A minibinder against a Pseudomonas response regulatory domain-containing protein

The starting design was a 72-residue minibinder that laid two helices against one face of a response regulatory domain-containing protein from Pseudomonas.

Target sequence: MPYKCWRILIAEDQPYLRSRIEKSLKELGCRRLTTAQSFRELLGLTHYSHEPFEGFELMIINGELLAATGIDPVRFFLSNPQIRHGLIHDARRGQPKAETIYASQQRQLNLIRTLDRQSLDAVLVSLSA

Starting design: SSARKLSEKQLEDALYAVKHYVKKGNIELALMAFKALVENGMKGLLDLIEKIDNEEFREKALKIYEDYIRNQ

In silico complex, binder last:
């Protein structure tokens, strides 16, 4: 599975949930995991640039982290070209199944209500296809 | 009080986002974060506007601030 080699960024300020996402990804064979425990740390790990550079194949982000800043999640995703795919989990706005809220030829941004191992597996398989 | 209550930490994150995106030249995102600060009644926002070294941000942020205050 190609997602096992991906650099995955986990932006999550809730320690228990951050650990569960990490554990689920490790069980799915993902080994290149980076965490950001705050929005401020997330901004330090992501770059705005005019040129391509090595980044993350997937960012998994808690929707509460974005909502607190007032920033539109699609505009945030577009402002971070070093991130290929995005997955937002948001209990207020997400659906039980992941929903694509932005797509281009090489990039997708998906929204889901909650993350568990099964939903993570489904999204990773879908993004790898 | 504000229309939406954000924690002190969440307000600090929004403030950081304003400064970060102004520095990066993404005024659109800076203004989105600034609007969240206004809607939550953060103090000192006129001082923030004056201190930020970006004319586009200052002009647009002041308009957001004044429009919000007028509609209270």
């Amino acid at each position: 599975m190609p997602y096992k080699c991906w650099r995955i960024l986990i932006a999550e300020d809730q320690p228990y949930l951050r650990s569960r996402i990490e554990k689920s990804l490790k069980e799915l064979g993902c080994r290149r995991l980076t965490t950001a425990q705050s929005f401020r740390e997330l901004l330090g790990l992501t770059h705005y640039s005019h040129e391509p550079f090595e980044g993350f194949e997937l960012m998994i982000i808690n929707g509460e982290l974005l909502a607190a800043t007032g920033i539109d999640p699609v505009r945030f995703f577009l402002s971070n070209p070093q991130i290929r795919h995005g997955l937002i989990h948001d209990a207020r706005r997400g659906q039980p199944k992941a929903e694509t809220i932005y797509a281009s030829q090489q990039r997708q941004l998906n929204l889901i209500r909650t993350l568990d191992r099964q939903s993570l597996d489904a999204v990773l398989v879908s993004l790898s296809a | 009080s504000s229309a939406r209550k954000l924690s002190e930490k969440q307000l600090e994150d929004a403030l950081y986002a304003v400064k970060h995106y102004v520095k990066k030249g993404n005024i659109e995102l800076a203004l989105m974060a600034f609007k969240a600060l206004v809607e939550n009644g953060m103090k000192g926002l006129l001082d923030l506007i004056e201190k930020i070294d970006n004319e586009e941000f200052r002009e647009k942020a002041l308009k957001i601030y004044e429009d919000y205050i007028r509609n209270q």

On the binder's first helix, D13 and A17 rested against target F39, Y16 against R40 and L43, H20 against L43, and Y21 against I71. Binder L6 and Q10 met target A68. The second helix covered a target loop, with M32 and A33 on its I71, while binder E28, L29 and M32 gathered around target R75 in the adjoining helix.

All structures and outcomes here were computed, with each verdict resting on the score of a predicted interface and not on an experiment. Each trial was built on, and compared with, the best design so far, called the reference.

Trial 1 made the binder substitutions A33Y and A36Y. A33 lay against target I71, and A36 grazed T69 and G70. The variant scored far below the reference and could not be placed confidently on the target. Probably there was too little room against the loop for one or both rings.

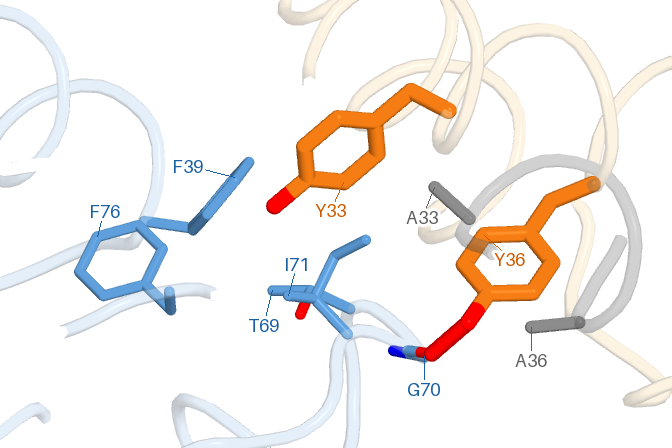
A33Y and A36Y near target T69, G70 and I71, with old side chains gray, new ones orange and target residues blue. These views use one predicted model apiece and draw its polar contacts as dashes; the text follows the consensus of the predictions, so the two can differ.

Trial 2 combined E28Y, at the salt bridge to target R75, with A33I, over target I71. This was predicted to impair binding severely. No reliable pose emerged, so lost charge pairing and crowding at the loop are only possible explanations.

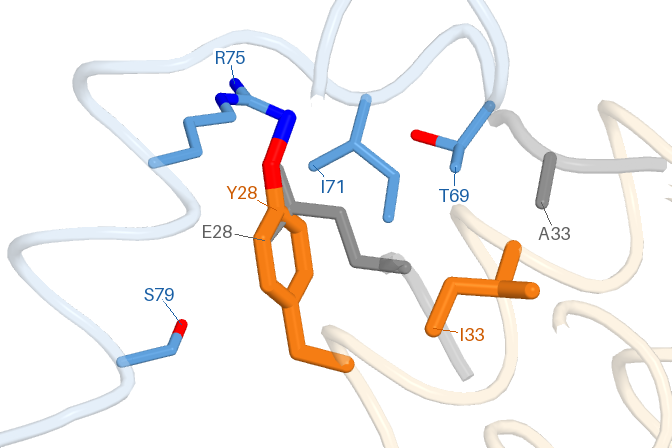
E28Y and A33I with target T69, I71, R75 and S79.

Trial 3 introduced K9S and H20F, where the lysine had brushed target S38 and the histidine had leaned on L43. Predicted affinity rose, and this became the reference. S9 made no steady contact, but F20 reached both L43 and H47 of the target, and binder L29 gained contact with I71. A nonpolar ring plausibly suits the leucine surface better than histidine does, although the two substitutions were not tested separately.

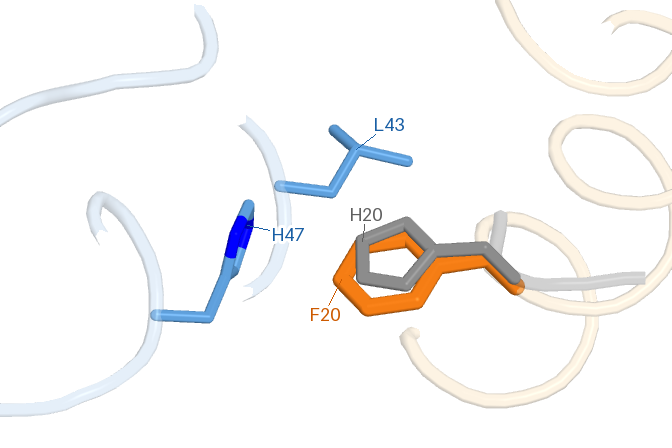
H20F beside target L43 and H47.

In trial 4, D13H replaced the aspartate on target F39, and A14I an alanine just within reach of A68 and T69. The pair was predicted to be tolerated, without gain, and the reference stood. H13 lay against target R40 and I14 against T69, while binder Q10 lost A68 and M32 lost R75. The gains and losses may have cancelled.

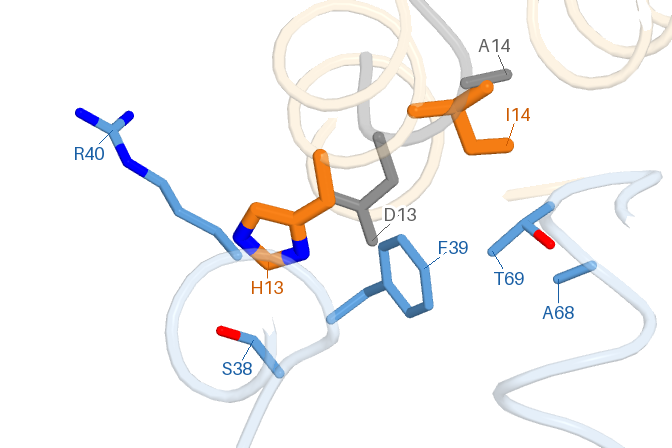
D13H and A14I with target F39, R40, A68 and T69.

Trial 5 tested F20L, at the ring on target L43 and H47, with M32L, at the methionine spanning I71, D72 and R75. It was far inferior by the score and gave no dependable pose. Leucine is hydrophobic too, but may lack the ring's breadth or methionine's flexible reach.

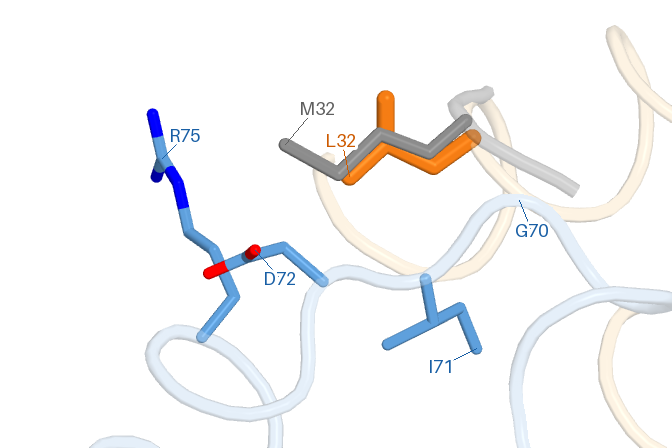
M32L with target G70, I71, D72 and R75.

Trial 6 made E28D and M32E, changing both the salt-bridge partner of target R75 and the methionine across I71, D72 and R75. Predicted affinity fell sharply. E32 formed its own salt bridge to R75 and a hydrogen bond to the D72 backbone, but D28 scarcely reached R75, and binder L29 lost I71. The new polar contacts apparently could not repay the lost packing.

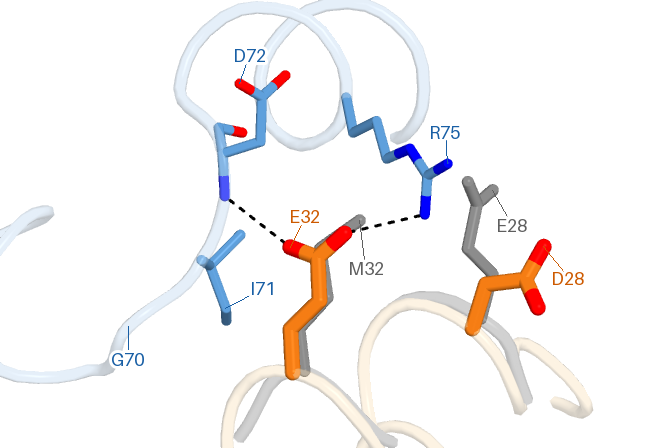
E28D and M32E near target I71, D72 and R75.

Trial 7 paired L6Q, in the binder loop touching target A68, with E28Y, at the bridge to R75. It scored below the reference. Q6 had no stable partner, and Y28 lay against R75 without pairing its charge. Binder L29 also lost I71, and M32 lost R75. The milder penalty than in trial 2 suggests that A33I contributed there.

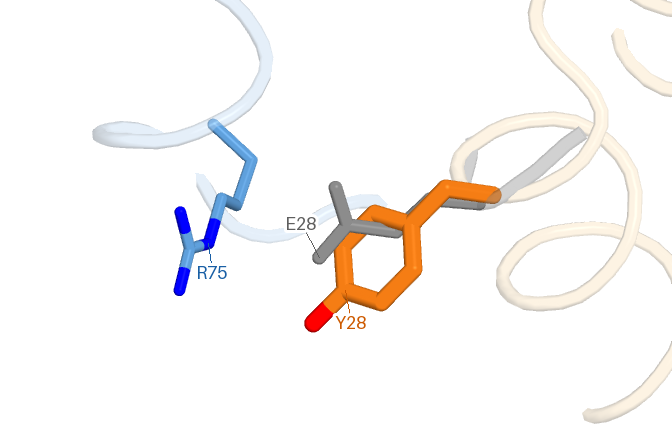
E28Y beside target R75.

In trial 8, Y21F removed the hydroxyl from the tyrosine on target I71, and M32E replaced the methionine on I71, D72 and R75. The combination was predicted to be very damaging. Yet F21 touched target L43, H47, I71 and F76, E32 again bonded to D72 and R75, and binder K24 hydrogen-bonded to the H47 backbone. As in trial 6, binder positions 29 and 32 lost their hold on I71, which may have mattered more than the additions.

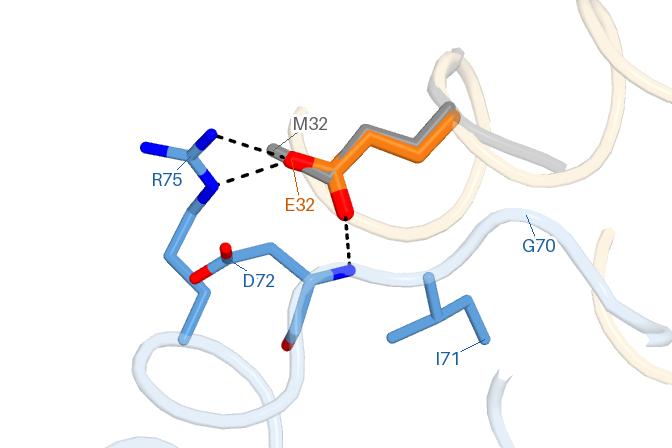
M32E with target G70, I71, D72 and R75.

Trial 9 introduced E12W and D13W, where E12 had skimmed target R40 and D13 had rested on F39. The variant scored far below the reference, and its placement was uncertain. Exchanging two acids for bulky rings near an arginine could have cost both fit and electrostatic attraction.

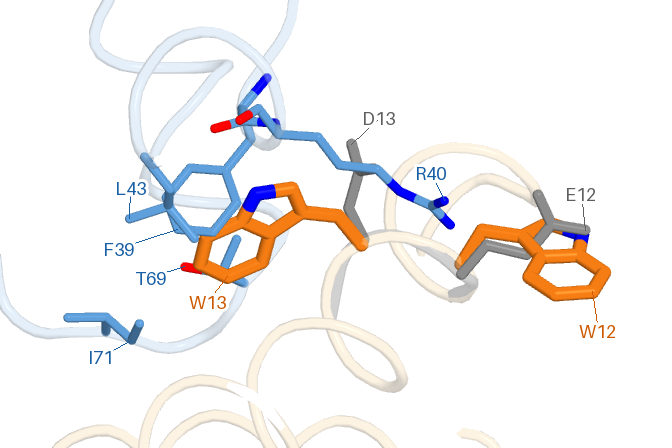
E12W and D13W, laid onto the earlier design's pose, near target F39, R40 and L43.

Trial 10 made Y21M and M32L, at two residues sharing target I71, with M32 also reaching D72 and R75. Predicted affinity dropped steeply, and no convincing complex was found. Side-chain shape seems to matter here, beyond hydrophobicity alone.

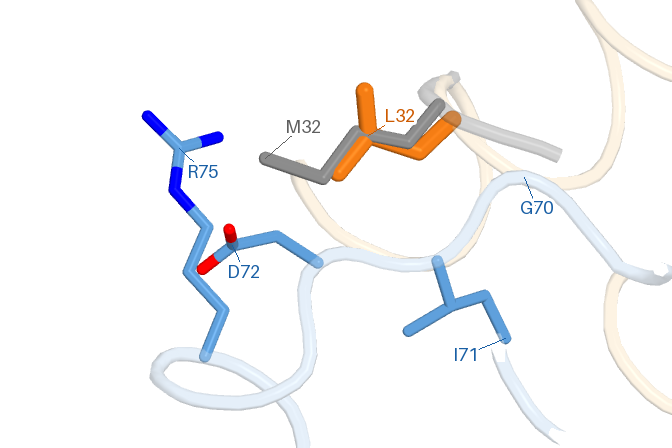
M32L near target I71, D72 and R75.

Trial 11 joined Y16D, at the tyrosine over target R40 and L43, to M32T, at the methionine over the I71 loop. These substitutions were predicted to impair binding greatly. There was no trustworthy pose to inspect, but shorter, more polar side chains would probably take packing away from both helices.

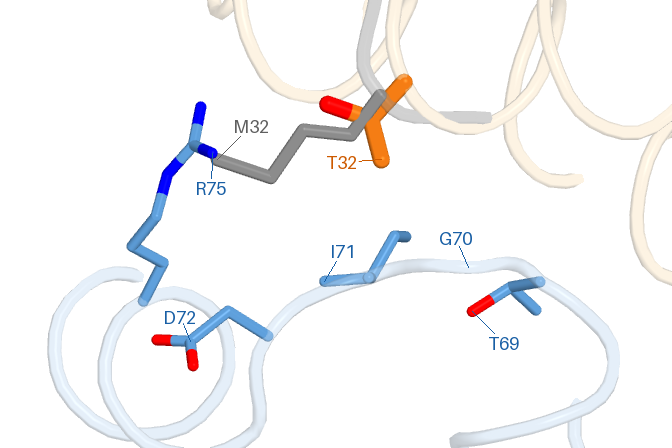
M32T with target T69, G70, I71, D72 and R75.

Trial 12 made K24R and A36V. The lysine had only grazed target H47, and the alanine T69 and G70. The variant scored above the reference and replaced it. R24 now lay against H47 and V36 against T69. Either or both may have closed a small gap, with valine perhaps fitting where the tyrosine of trial 1 could not.

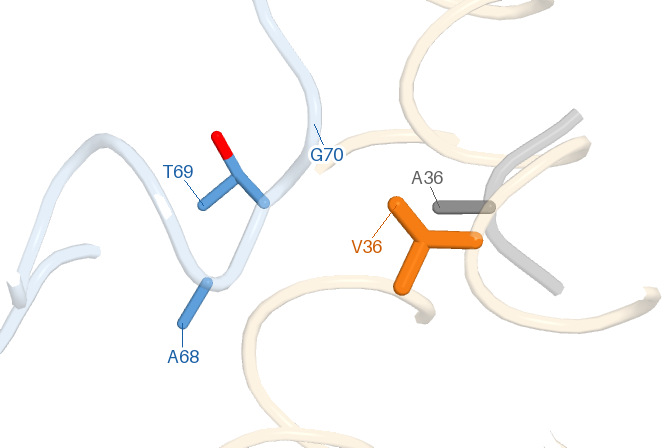
A36V beside target A68, T69 and G70.

Trial 13 combined D13L, at the contact with target F39, and L29F, at the leucine on I71 and R75. By the score it was much inferior. F29 extended its contacts to target F76 and S79, but L13 made only glancing ones, and binder M32 lost D72. Removing the acid near target R40 may have hurt, or the larger ring may have disturbed M32.

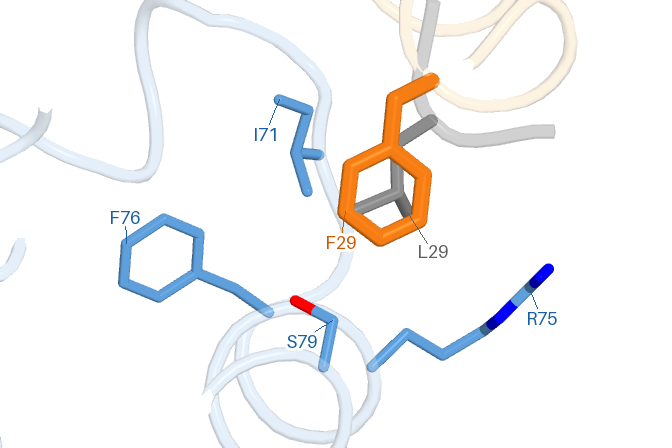
L29F with target I71, R75, F76 and S79.

Trial 14 introduced I27V and N40Q on the binder's second helix, where neither residue had a steady target contact. The pair was predicted to be advantageous and was carried into the reference. The new residues had no steady contact either, yet binder E12 and D13 both gained salt bridges to target R40. A subtle shift of the helices is conceivable, but the contacts do not reveal the cause.

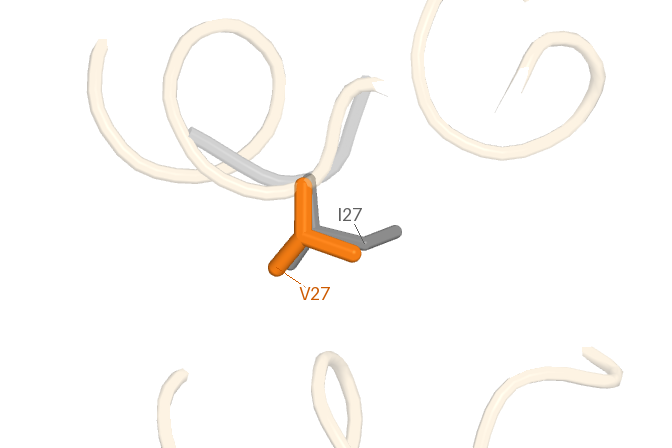
I27V, with no target residue close enough to be drawn.

Trial 15 made Q10M and D13N. Q10 touched target A68, while D13 lay against F39 and R40, hydrogen-bonded to the F39 backbone and paired with the charge of R40. Predicted affinity fell a long way. M10 kept A68, but N13 retained only its packing on F39, and binder E12 lost its bridge too. Since asparagine is about the size of aspartate, the missing charge is the likelier cause.

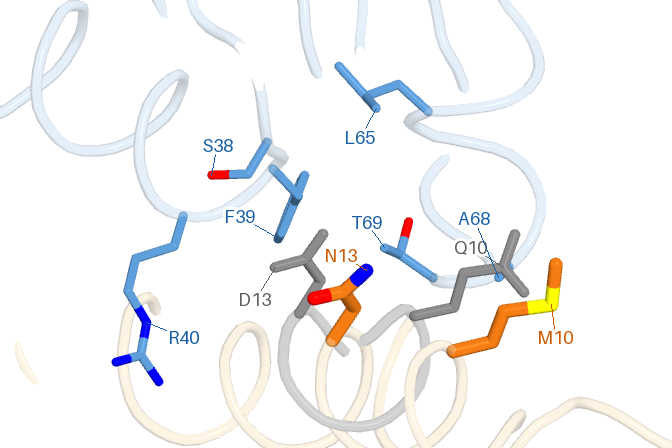
Q10M and D13N near target F39, R40 and A68.

In trial 16, E12L and E28Q removed the charges paired with target R40 and R75, respectively. The variant scored about level with the reference, which was retained. L12 hardly reached R40, but binder S9 and D13 gained hydrogen bonds to that residue. Q28 lay against R75 and hydrogen-bonded to it, and binder M32 touched it as well. These contacts may have compensated for the two bridges.

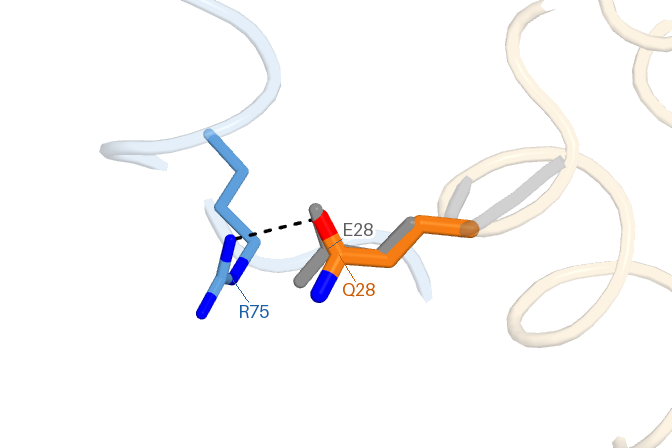
E28Q beside target R75.

Trial 17 paired Y21F, on target I71, with M32F, where the methionine touched I71 and D72. It was predicted to be strongly damaging. F21 spread its contacts as in trial 8, F32 met G70 and I71 but not D72, and binder E12 lost its bridge to R40. A rigid ring may follow the loop poorly, though Y21F, common to both trials, could also be responsible.

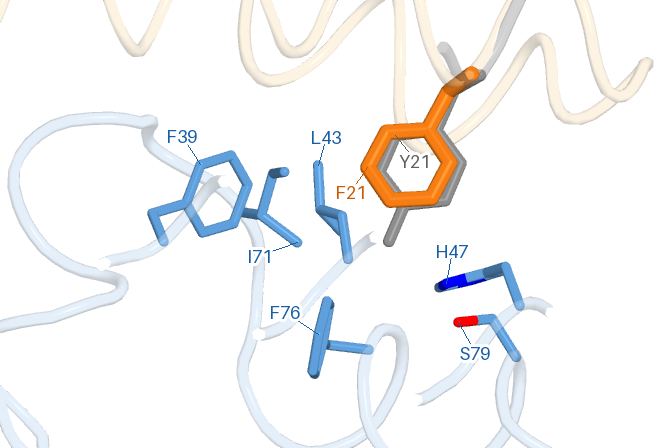
Y21F with target L43, H47, I71 and F76.

Trial 18 made F20L and R24Q, at two residues lying on target H47, with F20 also on L43. The variant scored far below the reference. L20 kept both partners, but Q24 only brushed H47, and binder E12 and D13 lost their bridges to R40. Smaller side chains at one end of the first helix may have altered how the rest of it sat.

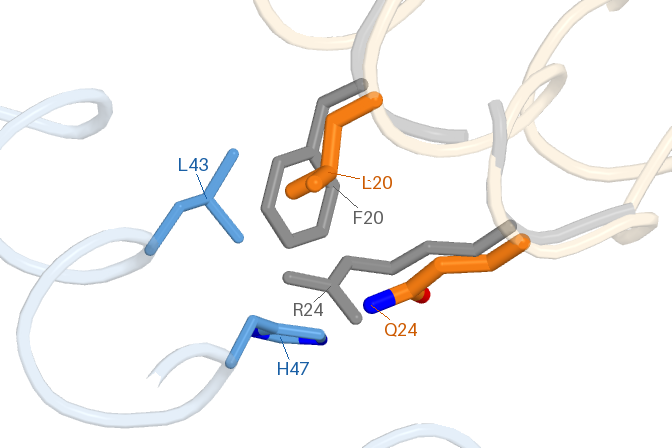
F20L and R24Q beside target L43 and H47.

The best design was that of trial 14, carrying K9S, H20F, K24R, I27V, A36V and N40Q. It scored far above the start and had a confidently predicted interface, which included a salt bridge from binder R4 to target E64.

Final design: SSARKLSESQLEDALYAVKFYVKRGNVELALMAFKVLVEQGMKGLLDLIEKIDNEEFREKALKIYEDYIRNQ

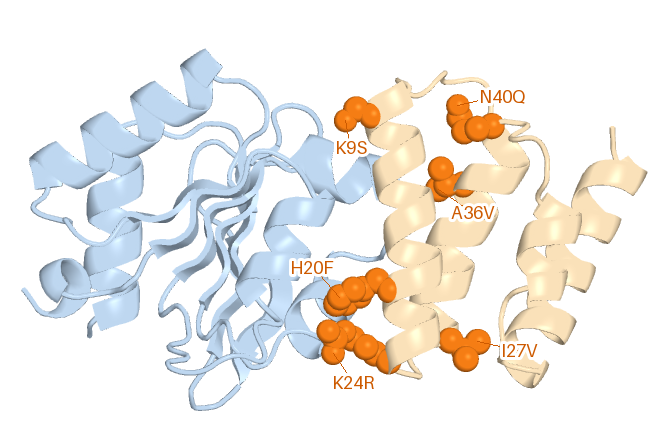
The final complex, with the target pale blue, the binder pale orange and side chains that differ from the start as orange spheres.

Because substitutions always came in pairs, the needs of single positions remain inferences. On the binder's first helix, the predictions favor aspartate at 13 against target F39 and R40, aromatic rings at 16 and 20 over L43, tyrosine at 21 on I71, and arginine at 24 reaching H47. On the second, they favor closely fitted nonpolar side chains along the target loop: leucine at 29, flexible methionine at 32, alanine at 33 and valine at 36. Binder position 28 suits a polar side chain long enough to bond with target R75, either glutamate or glutamine, while the acid at 12 appears dispensable.

The predictions argue against bulk at binder position 33, large rings at 36 or at 12 and 13, and smaller side chains over target L43 and H47. Most consistently, they argue against replacing binder M32: every variant that did so scored far below its reference, even when it gained a salt bridge in return.